Worked problems in nanobody design: the 3'-phosphoesterase domain of DNA ligase D

The residue to watch at this site is a lysine, a positive charge on a surface that also offers leucines, an isoleucine and a valine. It belongs to the bacterial DNA ligase D 3'-phosphoesterase domain, and the binder is a nanobody. Everything said here about structure and binding is computed; nothing has been measured.

Target sequence: MRAYVLHKHKADKAGLHYDFRYERNGKLYSWALPKGMPPIGEKRLAIYTEPHSMEWKNFEGKIPKGEYGAGEVEIYDKGNLEIIEEKPSEKITFILNGRRYEGKYSLVRLDKEKWLMIKSSK
Starting nanobody: QVQLQESGGGLVQPGGSLRLSCIASGRTSGTDFMGWFRQVPGKERTFVSGIITDNGDTYYVNSVKGRFTISRDRAKNTVYLQMNSLKPEDTAVYYCAAMELAEYKHYWGQGTQVTVSS

In silico complex, binder last:
Amino acid sequence: MRAYVLHKHKADKAGLHYDFRYERNGKLYSWALPKGMPPIGEKRLAIYTEPHSMEWKNFEGKIPKGEYGAGEVEIYDKGNLEIIEEKPSEKITFILNGRRYEGKYSLVRLDKEKWLMIKSSK
Amino acid sequence: QVQLQESGGGLVQPGGSLRLSCIASGRTSGTDFMGWFRQVPGKERTFVSGIITDNGDTYYVNSVKGRFTISRDRAKNTVYLQMNSLKPEDTAVYYCAAMELAEYKHYWGQGTQVTVSS
Repeated sequence: MRAYVLHKHKADKAGLHYDFRYERNGKLYSWALPKGMPPIGEKRLAIYTEPHSMEWKNFEGKIPKGEYGAGEVEIYDKGNLEIIEEKPSEKITFILNGRRYEGKYSLVRLDKEKWLMIKSSK
Repeated sequence: QVQLQESGGGLVQPGGSLRLSCIASGRTSGTDFMGWFRQVPGKERTFVSGIITDNGDTYYVNSVKGRFTISRDRAKNTVYLQMNSLKPEDTAVYYCAAMELAEYKHYWGQGTQVTVSS
């Protein structure tokens, strides 16, 4: 079981988006989701970003003006995930156990930092 | 196997327009994503625009939003990129891409040159 957090980010410049993060080897590996988590049977663009320290697992608050990502950050969902398949440069399949989101998901790489997140119909 | 054929590149003045086409052939029914990437010599290939084939959702890199429009003709297995208000910074080789998620297969076209110059 790995730690999972979904941040809702009301960024001053970029606008509203979500950051999906999960624990791997003492870091929070992260993807920005411009349209949020996919509903069942759908696929959405996910943009891989630099891993964050584990301190971000419980972070909520304001990022000051002038800093990258300035705006409001809140924990929108949190919980654990169970890894089914983990090929970090290619594909990650997991079962999500959050307060808002549950079920089987995959992250599949398109090219470099551009990925798709998929929610399975099961 | 999926084969991709791009067309529509060329030389255009700043502020002009071009329409790129990408015809997909072969076993196209399993394709989950189609889109456009571009590459300037000496730099890495970067994402431009994409479309999710099931529901038609579109995505754009910020630098082209409002200027470029991706669309798909399902009957012709063709994806288009309408490029308006072209800038010299848009000069690149444009590659069509398709992805099969179930098999983790990527398909790339050969590229079409777009040159924006006075």

Numbering is sequential along each chain, not an antibody scheme. The lysine is target Lys43. In the starting model, binder Asp32 (CDR1) and Asp54 (CDR2) form salt bridges with it, while Ile52 (CDR2) and Leu101 (CDR3) lie against it. Binder Tyr59 (CDR2) covers target Lys35, Arg44 and Leu45; binder Phe33 (CDR1) meets Leu110; binder Tyr104 (CDR3) meets Glu90 and Val108. Each design below changes two residues of the reference, the best design so far. A mutation is carried forward only if its design is predicted to beat the reference.

Problem: Give a verdict on E100D/E103K, both in CDR3: tighter, looser or same binding?
Solution: Tighter, by prediction, so both mutations enter the reference. E100D keeps the negative charge on a shorter side chain; E103K swaps negative for positive. Neither position has a steady target contact before or after, so the contacts don't explain the gain.

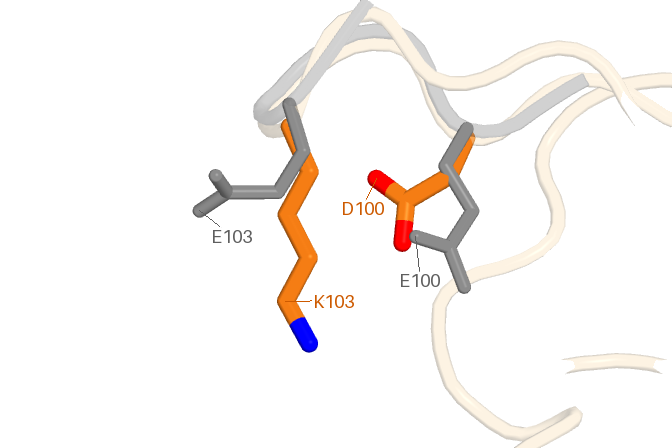
Close-up of E100D/E103K, with old side chains gray and new ones orange; target residues are blue in these views, but none is close enough to be drawn here. Only one of the repeated predictions is pictured each time, with dashes for its possible hydrogen bonds; the text goes by what most predictions agree on, which may be fewer bonds.

Problem: Briefly: N55H (CDR2)/L101Y (CDR3) and binding?
Solution: Predicted to impair it; the reference stays. Asn55 hydrogen-bonds to target Glu42, whereas His55 only rests against it. Leu101 touches Lys43, Val108, Leu116 and Ile118; Tyr101 keeps Val108 and Ile118 and gains a hydrogen bond to target Ser106, but loses Lys43 and Leu116. Perhaps the bulkier, more polar Tyr suits this greasy patch less well, though His55 may share the blame.

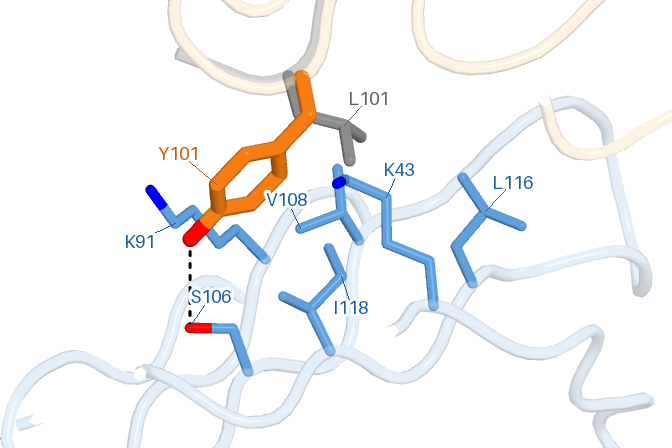
Close-up of L101Y with target Lys43, Lys91, Ser106, Val108, Leu116 and Ile118.

Problem: Before D54S/Y59N, both in CDR2, goes on the order sheet: does it hurt binding to the target?
Solution: Yes, predicted binding suffers badly, and the reference stands. Asp54 has a salt bridge with Lys43, which uncharged Ser cannot make. Tyr59 lies over Lys35, Arg44 and Leu45 and hydrogen-bonds to Leu45's backbone; Asn has no aromatic ring to cover them. The model no longer places the binder reliably, so new contacts can't be read, nor the two losses separated.

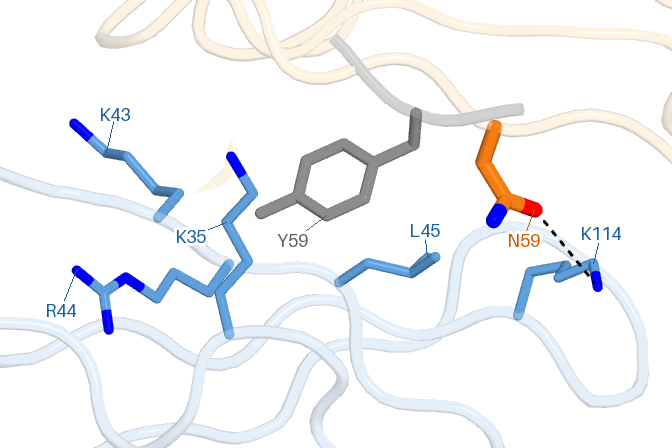
Close-up of Y59N with target Lys35, Lys43, Arg44, Leu45 and Lys114.

Problem: Would N55T (CDR2)/Y104R (CDR3) leave the binder holding the target any differently from the reference?
Solution: Yes, far more weakly, by prediction; neither mutation is kept. Asn55 loses its place beside Glu42, and Tyr104 its place against Glu90 and Val108. Arg's positive charge might be expected to suit Glu90, yet the model gives no dependable pose. Possibly the lost aromatic ring matters more, but the pair cannot settle it.

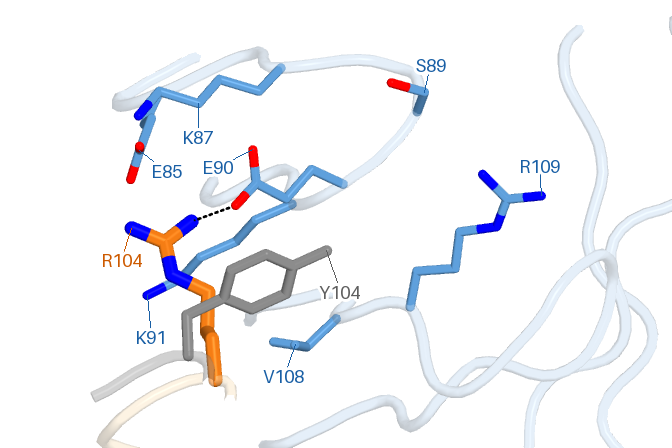
Close-up of Y104R with target Glu85, Lys87, Ser89, Glu90, Lys91, Val108 and Arg109.

Problem: Y59Q (CDR2)/Y104S (CDR3): keep or toss, binding-wise?
Solution: Toss; binding is predicted to worsen greatly. Two aromatic residues go at once: Tyr59 from Lys35, Arg44 and Leu45, Tyr104 from Glu90 and Val108. Gln and Ser are polar but have no ring, a likely reason the binder loses its defined position. The reference is unchanged.

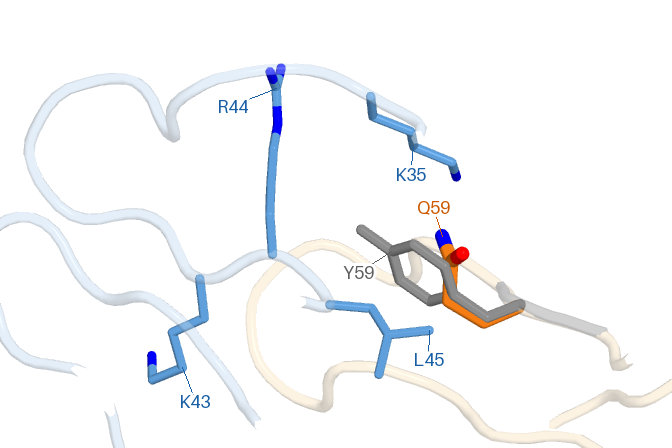
Close-up of Y59Q, laid onto the earlier design's pose, with target Lys35, Lys43, Arg44 and Leu45.

Problem: Give a verdict on F33L (CDR1)/Y104A (CDR3): tighter, looser or same binding?
Solution: Much looser, by prediction, so the reference holds. Phe33 rests on target Leu110, and Leu is still hydrophobic there. Ala104 is the more drastic change, leaving little side chain to meet Glu90 and Val108. That makes it the likelier culprit, but the binding pose is lost and the pair is not separated.

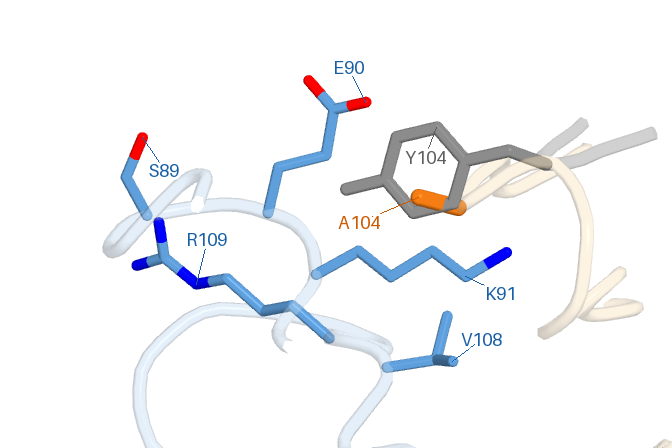
Close-up of Y104A, laid onto the earlier design's pose, with target Ser89, Glu90, Lys91, Val108 and Arg109.

Problem: Briefly: F33Y (CDR1)/T58I (CDR2) and binding?
Solution: Predicted to impair it severely; nothing is carried forward. Phe33 sits against Leu110, and Tyr adds a hydroxyl to the ring. Thr58 hydrogen-bonds to target Lys35 through its own backbone, so its side chain is not the bonding group. No trustworthy pose remains to show which mutation does the damage.

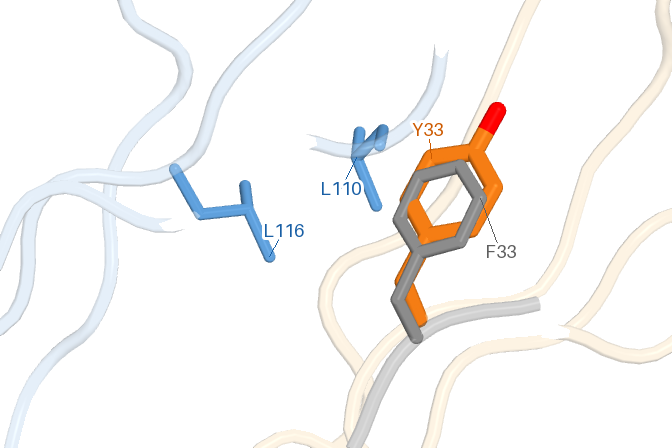
Close-up of F33Y with target Leu110 and Leu116.

Problem: Before F33Y (CDR1)/N55Q (CDR2) goes on the order sheet: does it hurt binding to the target?
Solution: No, it is predicted to help, and both mutations join the reference. Tyr33 still meets Leu110. Asn55's hydrogen bond to Glu42 gives way to a Gln55 that touches Glu42 and Lys43 and hydrogen-bonds to Lys43's backbone; the longer amide plausibly reaches more of the target. Asp57 gains a salt bridge with Lys35, while Asp32 loses its own with Lys43. Since F33Y is tolerated here, Ile58 becomes the main suspect in the previous design.

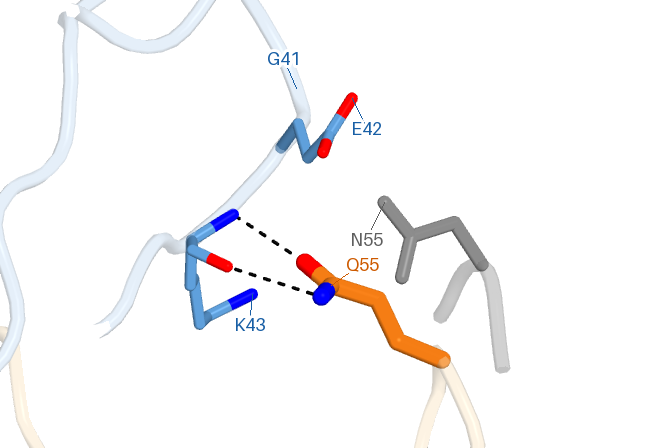
Close-up of N55Q with target Gly41, Glu42 and Lys43.

Problem: Would Y33F (CDR1)/G56D (CDR2) leave the binder holding the target any differently from the reference?
Solution: Yes, more weakly, by prediction, so Tyr33 and Gly56 stay. Phe33 keeps Leu110, and Asp56 makes no steady target contact. Elsewhere, Asp32 regains its salt bridge with Lys43 while Asp57 loses the one with Lys35. With contacts both gained and lost, they don't explain the result.

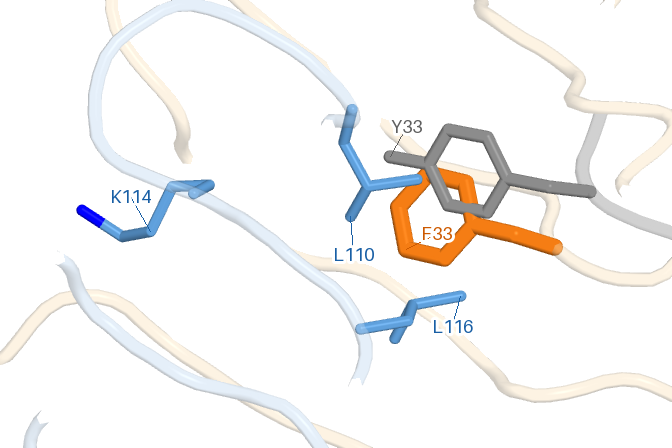
Close-up of Y33F with target Leu110, Lys114 and Leu116.

Problem: Y59G (CDR2)/Y104G (CDR3): keep or toss, binding-wise?
Solution: Toss; binding is predicted to worsen drastically. In this reference Tyr59 lies against Leu45 and Lys114, and Tyr104 against Glu90 and Val108. Gly has no side chain to replace either, which probably explains why the binder can no longer be placed with confidence. The reference stays.

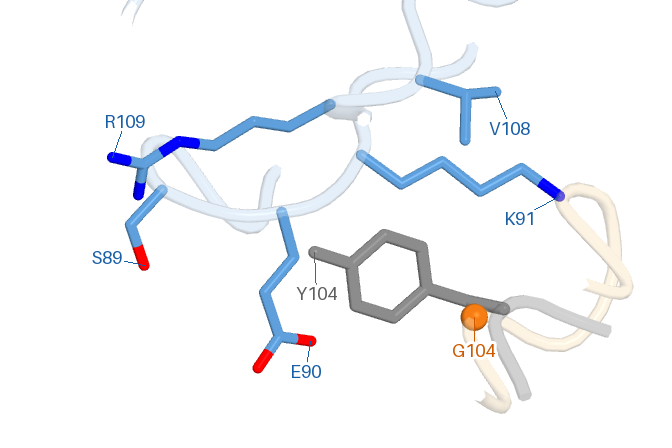
Close-up of Y104G, laid onto the earlier design's pose, with target Ser89, Glu90, Lys91, Val108 and Arg109.

Problem: Give a verdict on Y33F (CDR1)/L101V (CDR3): tighter, looser or same binding?
Solution: Tighter, by prediction, and both mutations are carried forward. Phe33 keeps Leu110. Leu101 touches Lys43 and Leu116; the smaller Val101 touches Lys43 and Ile118. Asp32 regains its salt bridge with Lys43 and Arg45 one with target Asp111, while Asp57 loses Lys35. The recovered charge pairs may help, but credit can't be divided between the mutations.

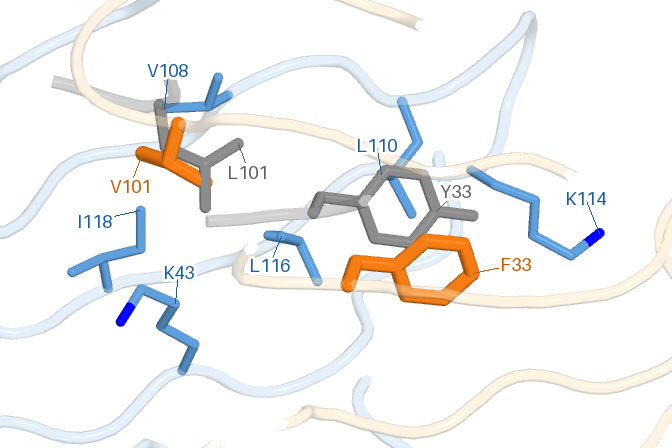
Close-up of L101V/Y33F with target Lys43, Val108, Leu110, Lys114, Leu116 and Ile118.

Problem: Briefly: Y59Q (CDR2)/Y104H (CDR3) and binding?
Solution: Predicted to impair it severely; the reference keeps both tyrosines. Tyr59 covers Lys35 and Leu45 and hydrogen-bonds to Leu45's backbone, while Tyr104 meets Glu90 and Val108. His is aromatic but smaller and more polar than Tyr, and Gln has no ring. The pose dissolves, so their shares stay unknown.

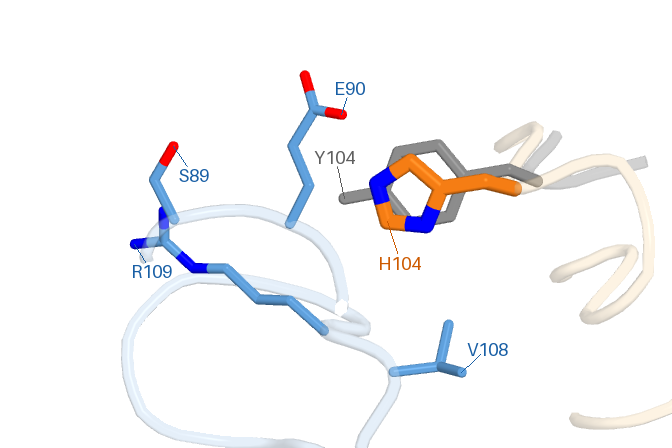
Close-up of Y104H with target Ser89, Glu90, Val108 and Arg109.

Problem: Before V101A/Y104F, both in CDR3, goes on the order sheet: does it hurt binding to the target?
Solution: Yes, predicted binding suffers, so the reference stands. Phe104 still touches Glu90 and Val108. Val101 gives up Lys43 and Ile118, and Ala101 meets only Val108. Ala's smaller hydrophobic surface is a reasonable explanation, though Tyr104's missing hydroxyl may also count.

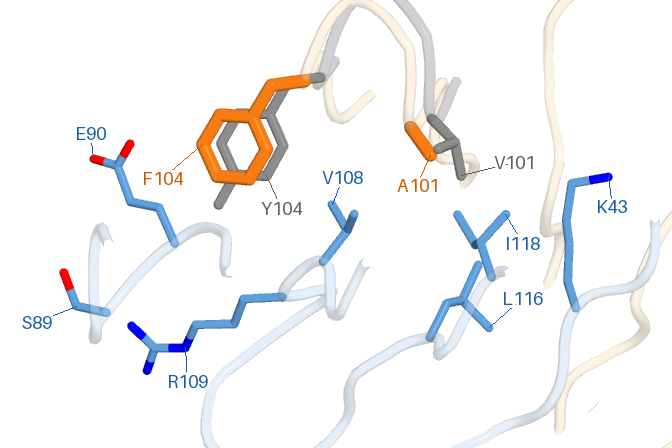
Close-up of Y104F/V101A with target Lys43, Ser89, Glu90, Val108, Arg109, Leu116 and Ile118.

Problem: Would D32Q (CDR1)/D57Q (CDR2) leave the binder holding the target any differently from the reference?
Solution: Yes, far more weakly, by prediction; both aspartates stay. Gln32 still touches Lys43 but, being neutral, loses the salt bridge. Asp57 sits close to Glu42, like charge beside like, and Gln57 turns that into a hydrogen bond. That apparent improvement does not rescue the design, so the lost charge at 32 is the likelier cause.

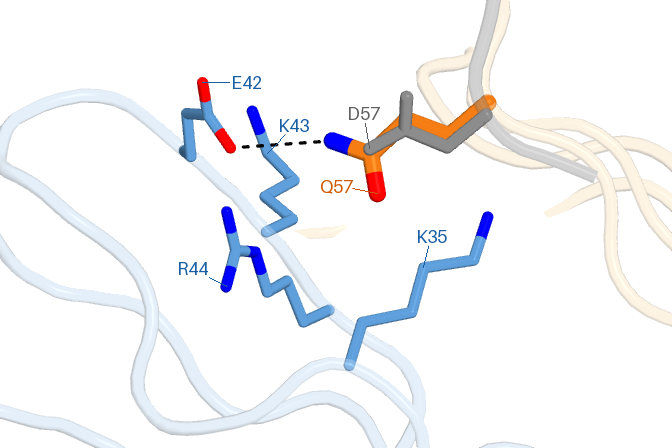
Close-up of D57Q with target Lys35, Glu42, Lys43 and Arg44.

Problem: M99V/Y104L, both in CDR3: keep or toss, binding-wise?
Solution: Toss; binding is predicted to worsen. Val99 keeps Met99's contact with Leu110. Leu104, however, leaves Glu90 and Val108 for target Lys87. A greasy side chain without a ring seems a poor stand-in for Tyr, although M99V is not cleared. The reference is unchanged.

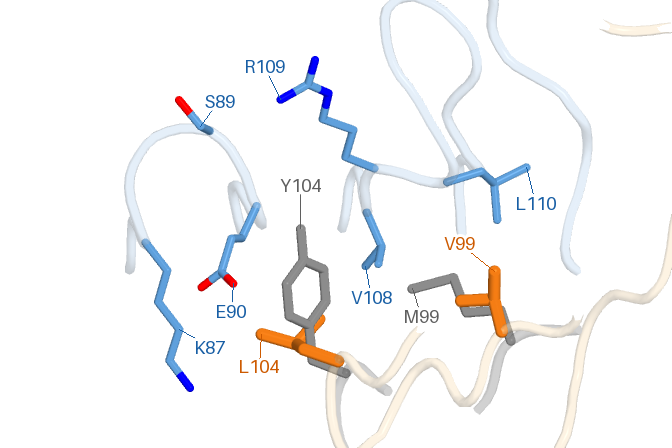
Close-up of Y104L/M99V with target Lys87, Ser89, Glu90, Val108, Arg109 and Leu110.

Problem: Give a verdict on F33V (CDR1)/D54N (CDR2): tighter, looser or same binding?
Solution: Looser, by prediction, so neither is kept. Val33 still meets Leu110, with less surface than Phe. Asn54 is neutral and loses the salt bridge with Lys43; Asp32's bridge to the same lysine goes too. Asp57 gains one with Lys35, which evidently doesn't compensate. Weaker charge pairing at Lys43 probably contributes.

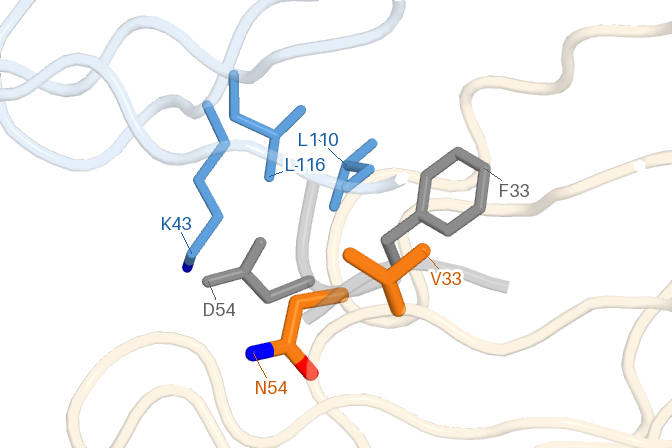
Close-up of F33V/D54N with target Lys43, Leu110 and Leu116.

Problem: Briefly: Y59F (CDR2)/V101L (CDR3) and binding?
Solution: Predicted to impair it; the reference stays. Phe59 keeps Leu45 but loses Lys35 and, lacking the hydroxyl, the hydrogen bond to Leu45's backbone. Leu101 adds Leu116 to Lys43 and Ile118, so more contact there does not bring a better design. Asp32's salt bridge with Lys43 also disappears.

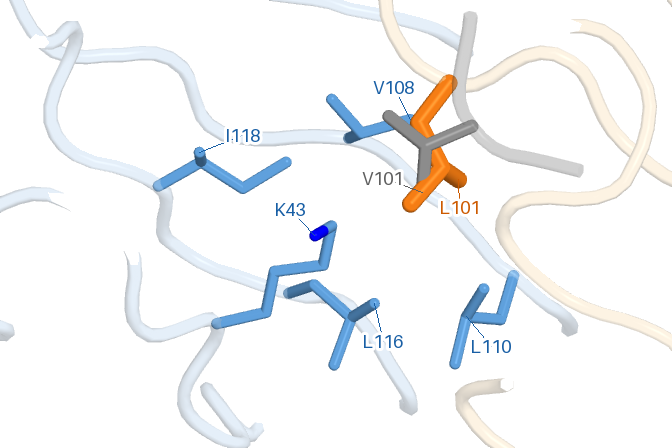
Close-up of V101L with target Lys43, Val108, Leu110, Leu116 and Ile118.

Problem: Before M99L/V101L, both in CDR3, goes on the order sheet: does it hurt binding to the target?
Solution: Yes, predicted binding suffers, and Met99 and Val101 remain. Leu99 keeps Leu110. Leu101 touches Val108 and Leu116 as well as Lys43 and Ile118, and Ile52 gains Lys43. Contacts only increase, so they do not explain the loss.

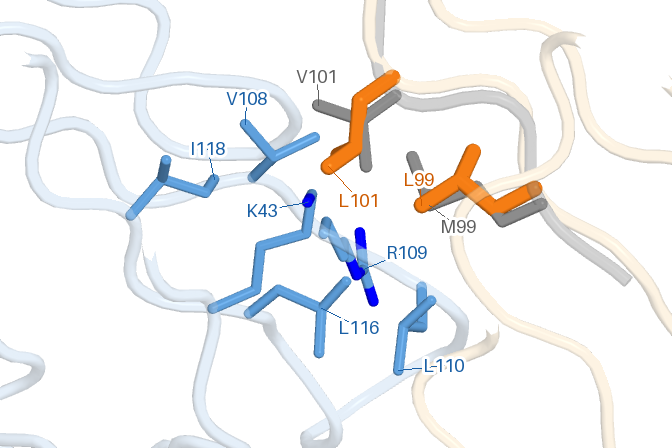
Close-up of V101L/M99L with target Lys43, Val108, Arg109, Leu110, Leu116 and Ile118.

Problem: Would Y59S (CDR2)/Y104F (CDR3) leave the binder holding the target any differently from the reference?
Solution: Yes, far more weakly, by prediction; the reference stands. Phe104 kept its contacts and a readable pose when paired with V101A, whereas here the pose is lost. Suspicion therefore falls on Ser59, which is too small to cover Lys35 and Leu45 as Tyr does.

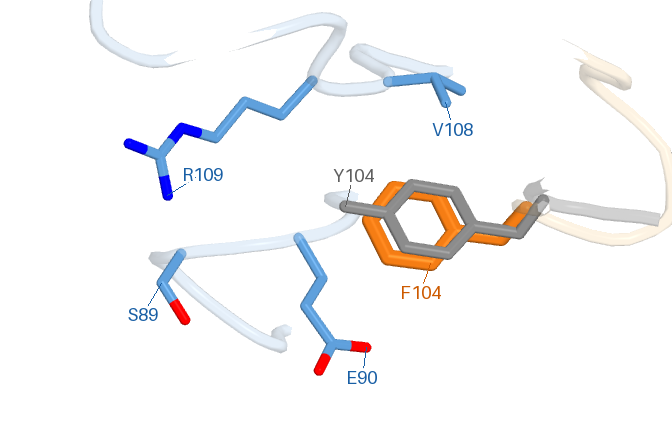
Close-up of Y104F with target Ser89, Glu90, Val108 and Arg109.

The best design overall is therefore the one set by Y33F/L101V. Relative to the start it carries N55Q/E100D/L101V/E103K, with Phe33 back in place, and its predicted binding is far better.

Final nanobody: QVQLQESGGGLVQPGGSLRLSCIASGRTSGTDFMGWFRQVPGKERTFVSGIITDQGDTYYVNSVKGRFTISRDRAKNTVYLQMNSLKPEDTAVYYCAAMDVAKYKHYWGQGTQVTVSS

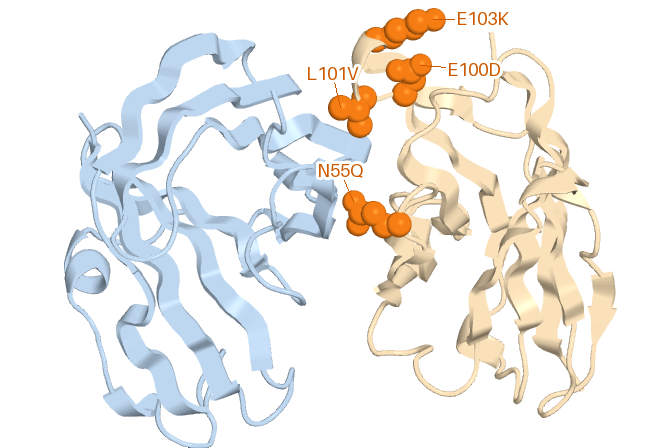
The whole final complex, target pale blue and binder pale orange, with the side chains that differ from the start shown as orange spheres.

What does this target want from a binder? The predictions favor an aromatic residue with a hydroxyl at binder 59, set against target Lys35 and Leu45. Gln, Asn, Ser and Gly all accompany a collapse, and Phe a milder loss, though always alongside a second mutation. They also favor Tyr at 104, beside Glu90 and Val108: none of the seven replacements appears in an improved design, and Phe at least keeps the contacts.

Around Lys43, the predictions favor negative charge at 32 and 54. The Asp32 bridge is not indispensable, since one improved design lacks it, but neutral replacements at either position accompany losses. At 55, Gln is the best choice seen, while His and Thr appear only in weaker designs.

Against the hydrophobic patch, position 101 favors a mid-sized, greasy Val over Ala, Leu or Tyr, even though Leu can touch more residues. Position 33 favors an aromatic ring on Leu110; Phe and Tyr both occur in improved designs, Leu and Val only in weaker ones. Met99 is best left alone, as is Thr58, where Ile is the chief suspect in a collapse.

Avoid stripping aromatic rings or neutralizing the acids that face Lys43, and don't assume that more contacts mean better binding. Because every design changes two residues, these are leanings rather than proofs.